Tuning a minibinder against an archaeal MIP18 family-like domain

The target is an archaeal MIP18 family-like domain-containing protein.

Target sequence: MPRFDEVGEALSKVISIMHSKSIVELDMVEAVNIDGNSVYVKLRPPENCLCPYPFFLAALAEKRIKKIENVDKVRVDVILKSITHG

Starting binder: QNIVIILKRLIEKADSIKALFYVLQVILQAYGKGKIDDNEAKELQKIFIKRFKDLLKKQKDEKLAEQYREVLGDDPDIIYIAFKKYRRYIE

Computed backbone of the complex, before any changes:
Amino acid sequence: MPRFDEVGEALSKVISIMHSKSIVELDMVEAVNIDGNSVYVKLRPPENCLCPYPFFLAALAEKRIKKIENVDKVRVDVILKSITHG
Amino acid sequence: QNIVIILKRLIEKADSIKALFYVLQVILQAYGKGKIDDNEAKELQKIFIKRFKDLLKKQKDEKLAEQYREVLGDDPDIIYIAFKKYRRYIE
Repeated sequence: MPRFDEVGEALSKVISIMHSKSIVELDMVEAVNIDGNSVYVKLRPPENCLCPYPFFLAALAEKRIKKIENVDKVRVDVILKSITHG
Repeated sequence: QNIVIILKRLIEKADSIKALFYVLQVILQAYGKGKIDDNEAKELQKIFIKRFKDLLKKQKDEKLAEQYREVLGDDPDIIYIAFKKYRRYIE
């Protein structure tokens, strides 16, 4: 079973080149749930737009979390704000 | 109407790592809208990664260059995985 601190450290290494900051420094980590050897993360990007770049960051996060020894399944989802909230 | 040729030119014209990652957003959007197929997306991924490595060689800040190099790691399909995530979300 992976520990929360292991997941947190992996997330801190996910760097957004566009912002020159980690996704943790950008306060993008909305939720982390660990269920046995499965890890689920929700990311909320700081930009209020339907931008595809955060999905690249989600893919990076999945890759880093998957490297943790006791992780079998990883899913990182992006939560985007509605464009209609003008 | 060869969107792939246009995207290749945008990759090659990017003269900084940040500019290259703005081009990444354009490529992701084109894939999400169905303007390029899976084979074209994988081709553009290879060209993008090659350009990224070329620009890293020119990066004089070695600490920053190492940080950016780790962004892509060794996974040849990391950007393709992002393509699939984005398209699934906008369906």

All structures here are computed, and whether a change helps or hurts binding is a prediction that no experiment has checked.

The first design makes I81M, and predicted affinity stays about level. Ile81, on the binder's fifth helix, rests against target Ala59, while the longer methionine reaches Lys63 instead. Binder Asp75 gains a salt bridge to that lysine, but binder Glu70 loses one to target Arg64. These trades seem to cancel, and the starting binder remains the template, the best design so far on which the next is built.

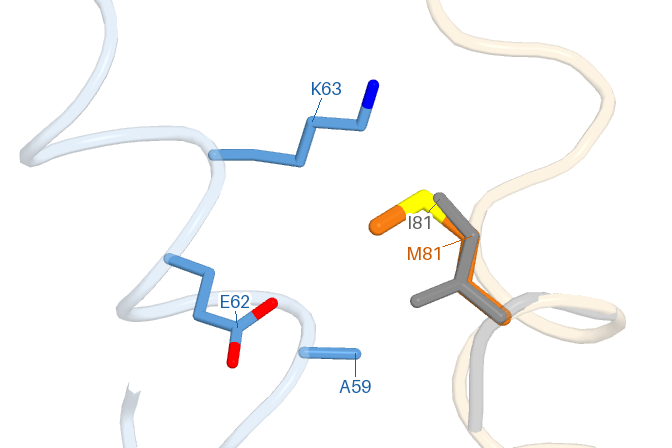
I81M near target Ala59, Glu62 and Lys63, with the old side chain gray, the new one orange and target residues blue. Throughout, dashed lines are the polar contacts of just the one model drawn; some don't hold up in repeat predictions, and the text doesn't count them.

L24Q with Q67L gives a poorer predicted binder. In the template, Leu24 on the second helix lies against target Phe56, and Gln67 on the fourth meets target Ile15. The variant cannot be placed reliably, so its contacts are unknown. A polar amide beside an aromatic ring is a plausible cost, but the two changes cannot be separated, and neither is kept.

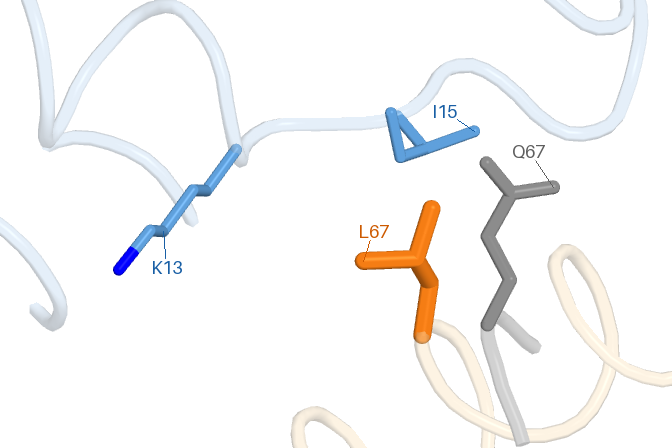
Q67L, laid onto the template's pose, near target Lys13 and Ile15.

Combining Y86P and Y89F brings a large predicted loss. These fifth-helix tyrosines cover a hydrophobic stretch of the target, Tyr86 on Pro52 and Phe55, and Tyr89 on Leu50, Phe55 and Leu80. Again no trustworthy complex emerges. Proline is the likelier culprit, since it removes a ring and disrupts helical hydrogen bonding, whereas phenylalanine only drops a hydroxyl. The template stays.

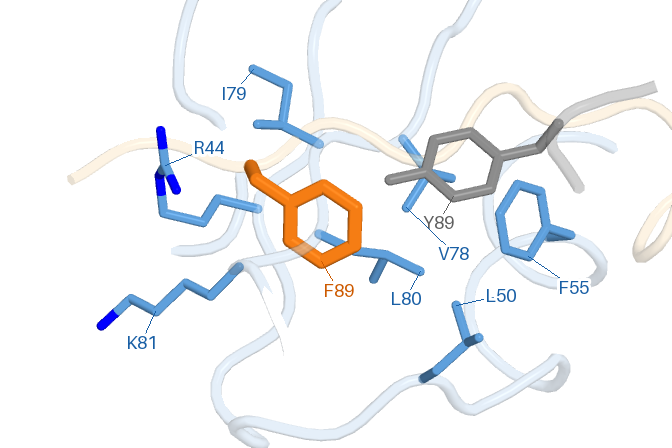
Y89F, laid onto the template's pose, with target Leu50, Phe55 and Leu80 among the residues drawn.

With F21S and K85L, predicted affinity falls steeply. Binder Phe21 sits among target Ile17, Tyr53 and Phe56. Binder Lys85 runs along target Phe55, Ala58 and Ala59, forms a salt bridge with Glu62 and hydrogen bonds to the backbone of Val76. The new binding mode is uncertain, but serine is too small to replace the ring and leucine can make neither polar bond. Either could be responsible, and both are dropped.

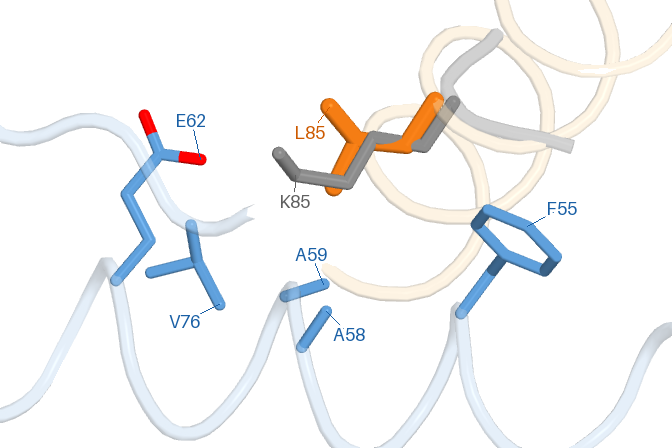
K85L beside target Phe55, Ala58, Ala59, Glu62 and Val76.

Y68L ranks about even with the template. Leucine at this fourth-helix position touches target Ile17 just as tyrosine does, although neighboring Gln67 loses hold of target Ile15. An aliphatic side chain apparently serves well enough here, but offers no advantage, so Tyr68 stays.

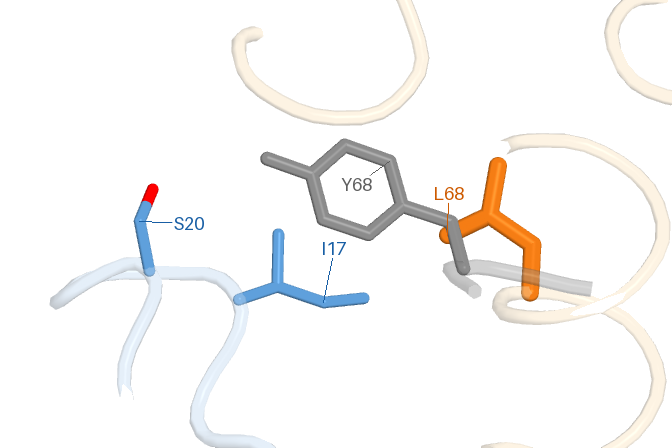
Y68L next to target Ile17 and Ser20.

Q25N yields a predicted gain. On the binder's second helix, Gln25 leans on target Tyr53, while asparagine, one methylene shorter, settles against the loop residues Leu50 and Pro52. The compact amide may fit this loop more closely. That evidently outweighs losses elsewhere, as binder Glu70 gives up its bridge to Arg64 and binder Val71 leaves Ile17 and Phe56. This design becomes the template.

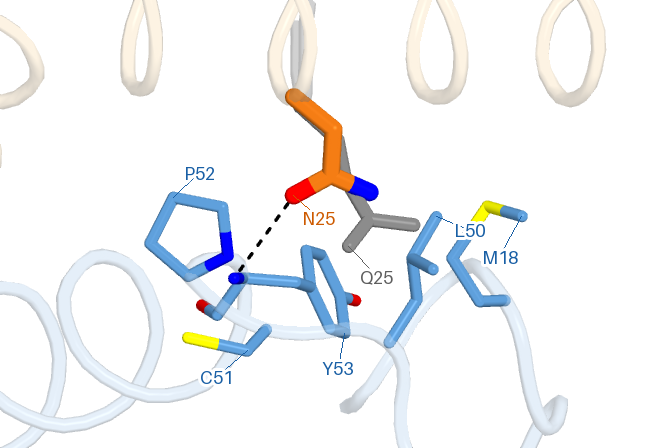
Q25N with target Met18, Leu50, Cys51, Pro52 and Tyr53.

V71D leaves predicted binding essentially unchanged. Val71, on the fourth helix, now contacts target Leu60, and aspartate exchanges that for a salt bridge to target Arg64. Binder Gln67 also adds a hydrogen bond to the backbone of target Lys13. Charge pairs at a protein surface compete with water, which may be why this brings no net benefit. Valine is retained.

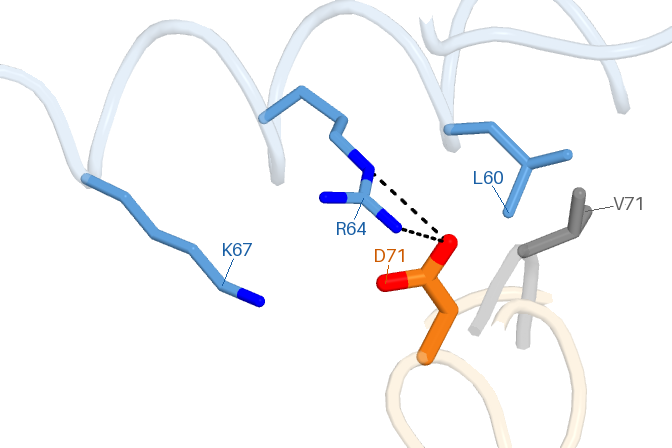
V71D near target Leu60, Arg64 and Lys67, with the old binder laid onto the new pose.

L72Q is expected to hurt. In this template neither leucine nor glutamine at that fourth-helix position keeps a consistent hold on the target, but binder Asp75 loses its packing against target Lys63. The effect looks indirect, and perhaps the leucine helps hold the binder's own helices in place. It stays.

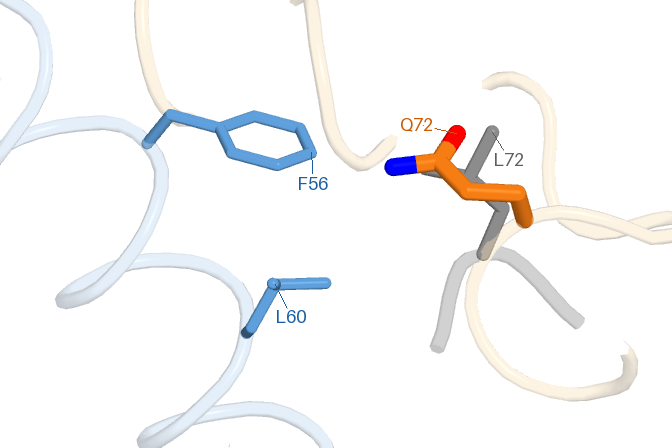
L72Q with target Phe56 and Leu60.

The design carrying F21Y and Q29D ranks lower. Binder Phe21 touches target Met18, Tyr53 and Phe56, and tyrosine keeps Met18 and Tyr53 only. Position 29, further along the second helix, has no lasting contact in either form, while target Leu50 passes from binder Tyr22 to Tyr86. A hydroxyl may be awkward in the nonpolar site around position 21, though the added negative charge could also matter. The template is unchanged.

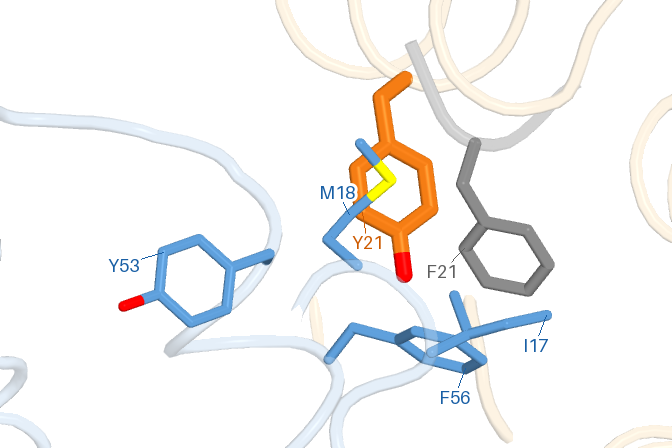
F21Y among target Ile17, Met18, Tyr53 and Phe56.

Pairing F21M with E66R makes a better predicted binder. Met21 keeps target Met18 and Tyr53 and swaps Phe56 for Ile17, so a flexible nonpolar chain may mold to this site better than a ring. Position 66, on the fourth helix, stays clear of the target either way, though reversing its charge could act at a distance. Binder Gln67 gains a hydrogen bond to the target Lys13 backbone, and Val71 slips off Leu60. The credit cannot be divided, and both changes enter the template.

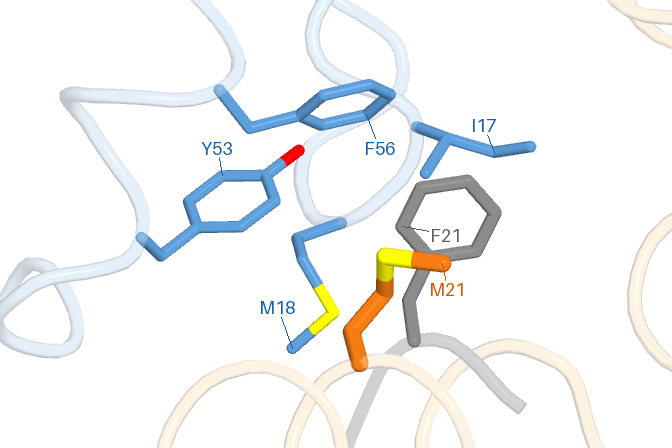
F21M among target Ile17, Met18, Tyr53 and Phe56.

Predicted affinity falls with L64F. Leu64 on the fourth helix touches target Ile15, and phenylalanine extends to Ile17 as well. However, binder Gln67 and Tyr68 lose their hydrogen bonds to the backbone of target Lys13 and Ile17, respectively. The bulkier ring probably nudges the helix out of position along this stretch, so leucine is kept.

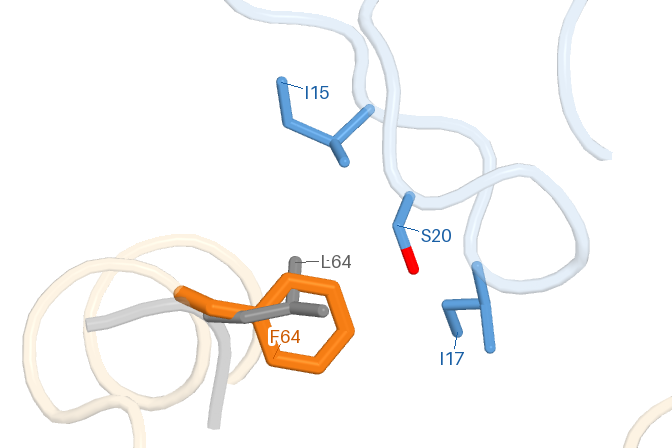
L64F beside target Ile15, Ile17 and Ser20.

I78V ranks far lower. Both residues, on the fifth helix, contact target Ala59, Leu60 and Lys63. Elsewhere some packing is gained, while binder Leu64 leaves Ile15 and binder Gln67 and Tyr68 lose hydrogen bonds to the target backbone. The contacts do not fully explain so large a drop, but losing one methyl group may loosen a snug fit against the target helix. Ile78 remains.

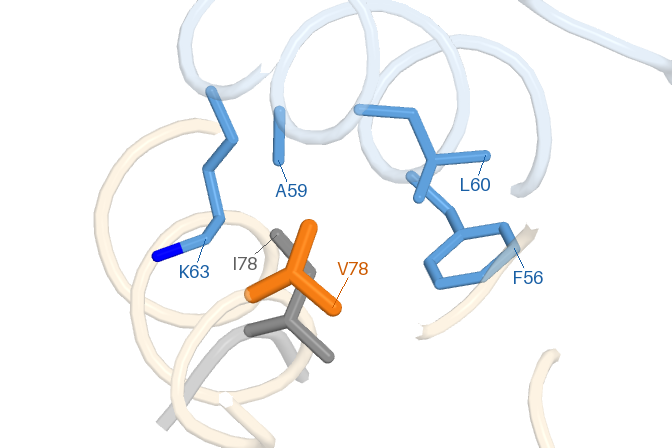
I78V against target Phe56, Ala59, Leu60 and Lys63.

V71D, tried on the current template, comes out as a predicted loss. Valine only grazes target Leu60, whereas aspartate packs against it, bridges to Arg64 and forms a backbone hydrogen bond with Lys63. Meanwhile binder Asp75 loses its bridge to Lys63, and Tyr68 its bond to the target Ile17 backbone. In both settings the new charge pair fails to pay, perhaps because a carboxylate is costly to dehydrate so near a leucine. Val71 stays.

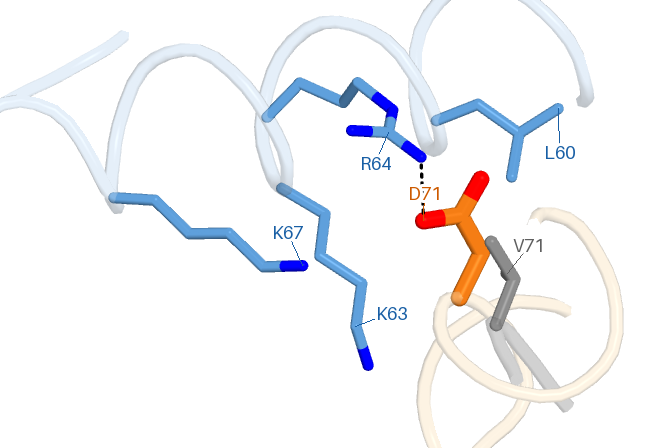
V71D with target Leu60, Lys63, Arg64 and Lys67.

L28M is expected to help. Leucine and methionine at this second-helix position both lie on target Pro52, and the only other shift is that target Ala59 meets binder Lys85 instead of Ile81. The contacts say little about why, though an unbranched chain may drape more easily over the proline ring. Met28 is carried forward.

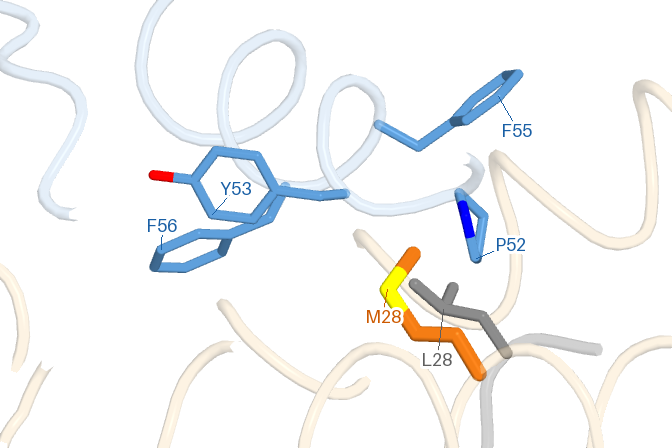
L28M near target Pro52, Tyr53, Phe55 and Phe56.

Q67A together with Y89S makes little difference to predicted affinity. Binder Gln67 now only brushes target Lys13, Ile15 and Arg64, and alanine just skims Arg64. Ser89 keeps the tyrosine's contact with target Phe55 but cannot reach Leu80. Binder Glu70 picks up salt bridges to Arg64 and Lys67, and Val71 settles on Leu60, which may compensate. Neither large side chain seems essential here, but the template is kept.

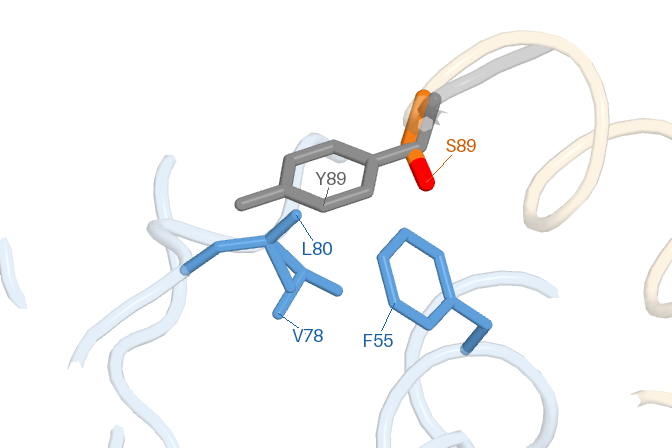
Y89S beside target Phe55, Val78 and Leu80.

Predicted affinity rises with I17L and D74F. Binder position 17, on the second helix, contacts target Ile17 with either side chain. On the fourth helix, Asp74 forms a salt bridge to target Lys67, while phenylalanine lies across Lys63, Arg64 and Lys67, whose long hydrocarbon stems can support a ring. Binder Phe52 also reaches target Phe56, and Gln67 engages Lys13 and Arg64. Neither change is tested alone, and both join the template.

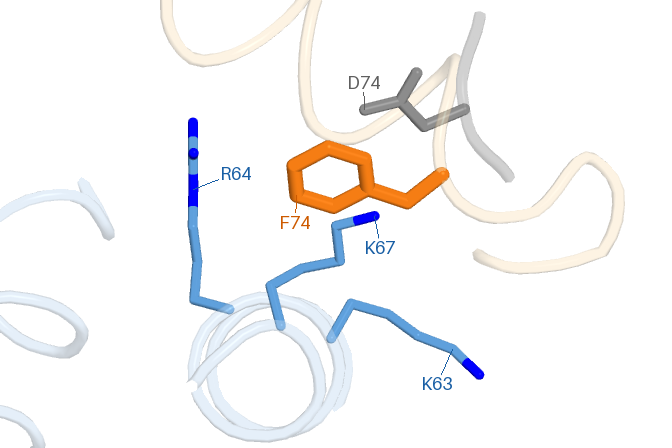
D74F with target Lys63, Arg64 and Lys67.

L17V gives a weaker predicted binder. Valine still touches target Ile17, but binder Phe52 loses Phe56, and both Gln67 and Phe74 lose interactions with target Arg64. A shorter, beta-branched residue, which also suits helices less well, may unsettle the surrounding packing. Leu17 is retained.

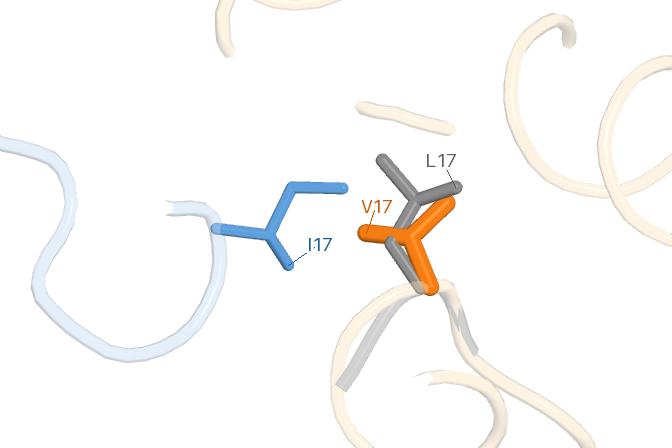
L17V against target Ile17.

The best design overall carries I17L, F21M, Q25N, L28M, E66R and D74F. It ranks far above the starting binder, and its interface is modelled with confidence.

Final binder: QNIVIILKRLIEKADSLKALMYVLNVIMQAYGKGKIDDNEAKELQKIFIKRFKDLLKKQKDEKLARQYREVLGFDPDIIYIAFKKYRRYIE

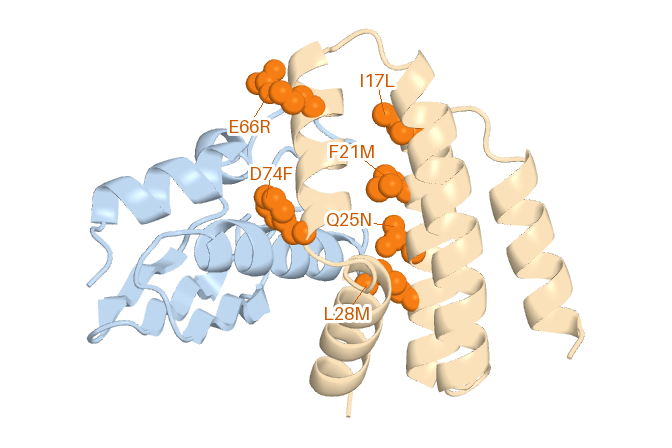
The whole final complex, with the target pale blue, the binder pale orange and side chains that differ from the start as orange spheres.

The predictions favor a largely nonpolar face over target Ile17, Met18, Pro52, Tyr53 and Phe56. On the binder, that means leucine at 17 and 24 and flexible methionines at 21 and 28, with a short asparagine at 25, which in the final model hydrogen bonds to the target Tyr53 backbone. Against the target helix they favor a full-sized isoleucine at 78 and, with less certainty because the changes came in pairs, a ring at 74 over the basic side chains, Lys85 paired with Glu62, and Tyr86 on Pro52 and Phe55. Binder positions 67, 68, 81 and 89 look more forgiving.

They disfavor shrinking 17 or 78 to valine, enlarging 64 to phenylalanine and making 72 polar, and probably also polar residues at 21 or 24 and proline at 86. An aspartate at 71 brings no predicted gain despite its salt bridge. On this target, well-fitted packing appears to count for more than extra charge pairs.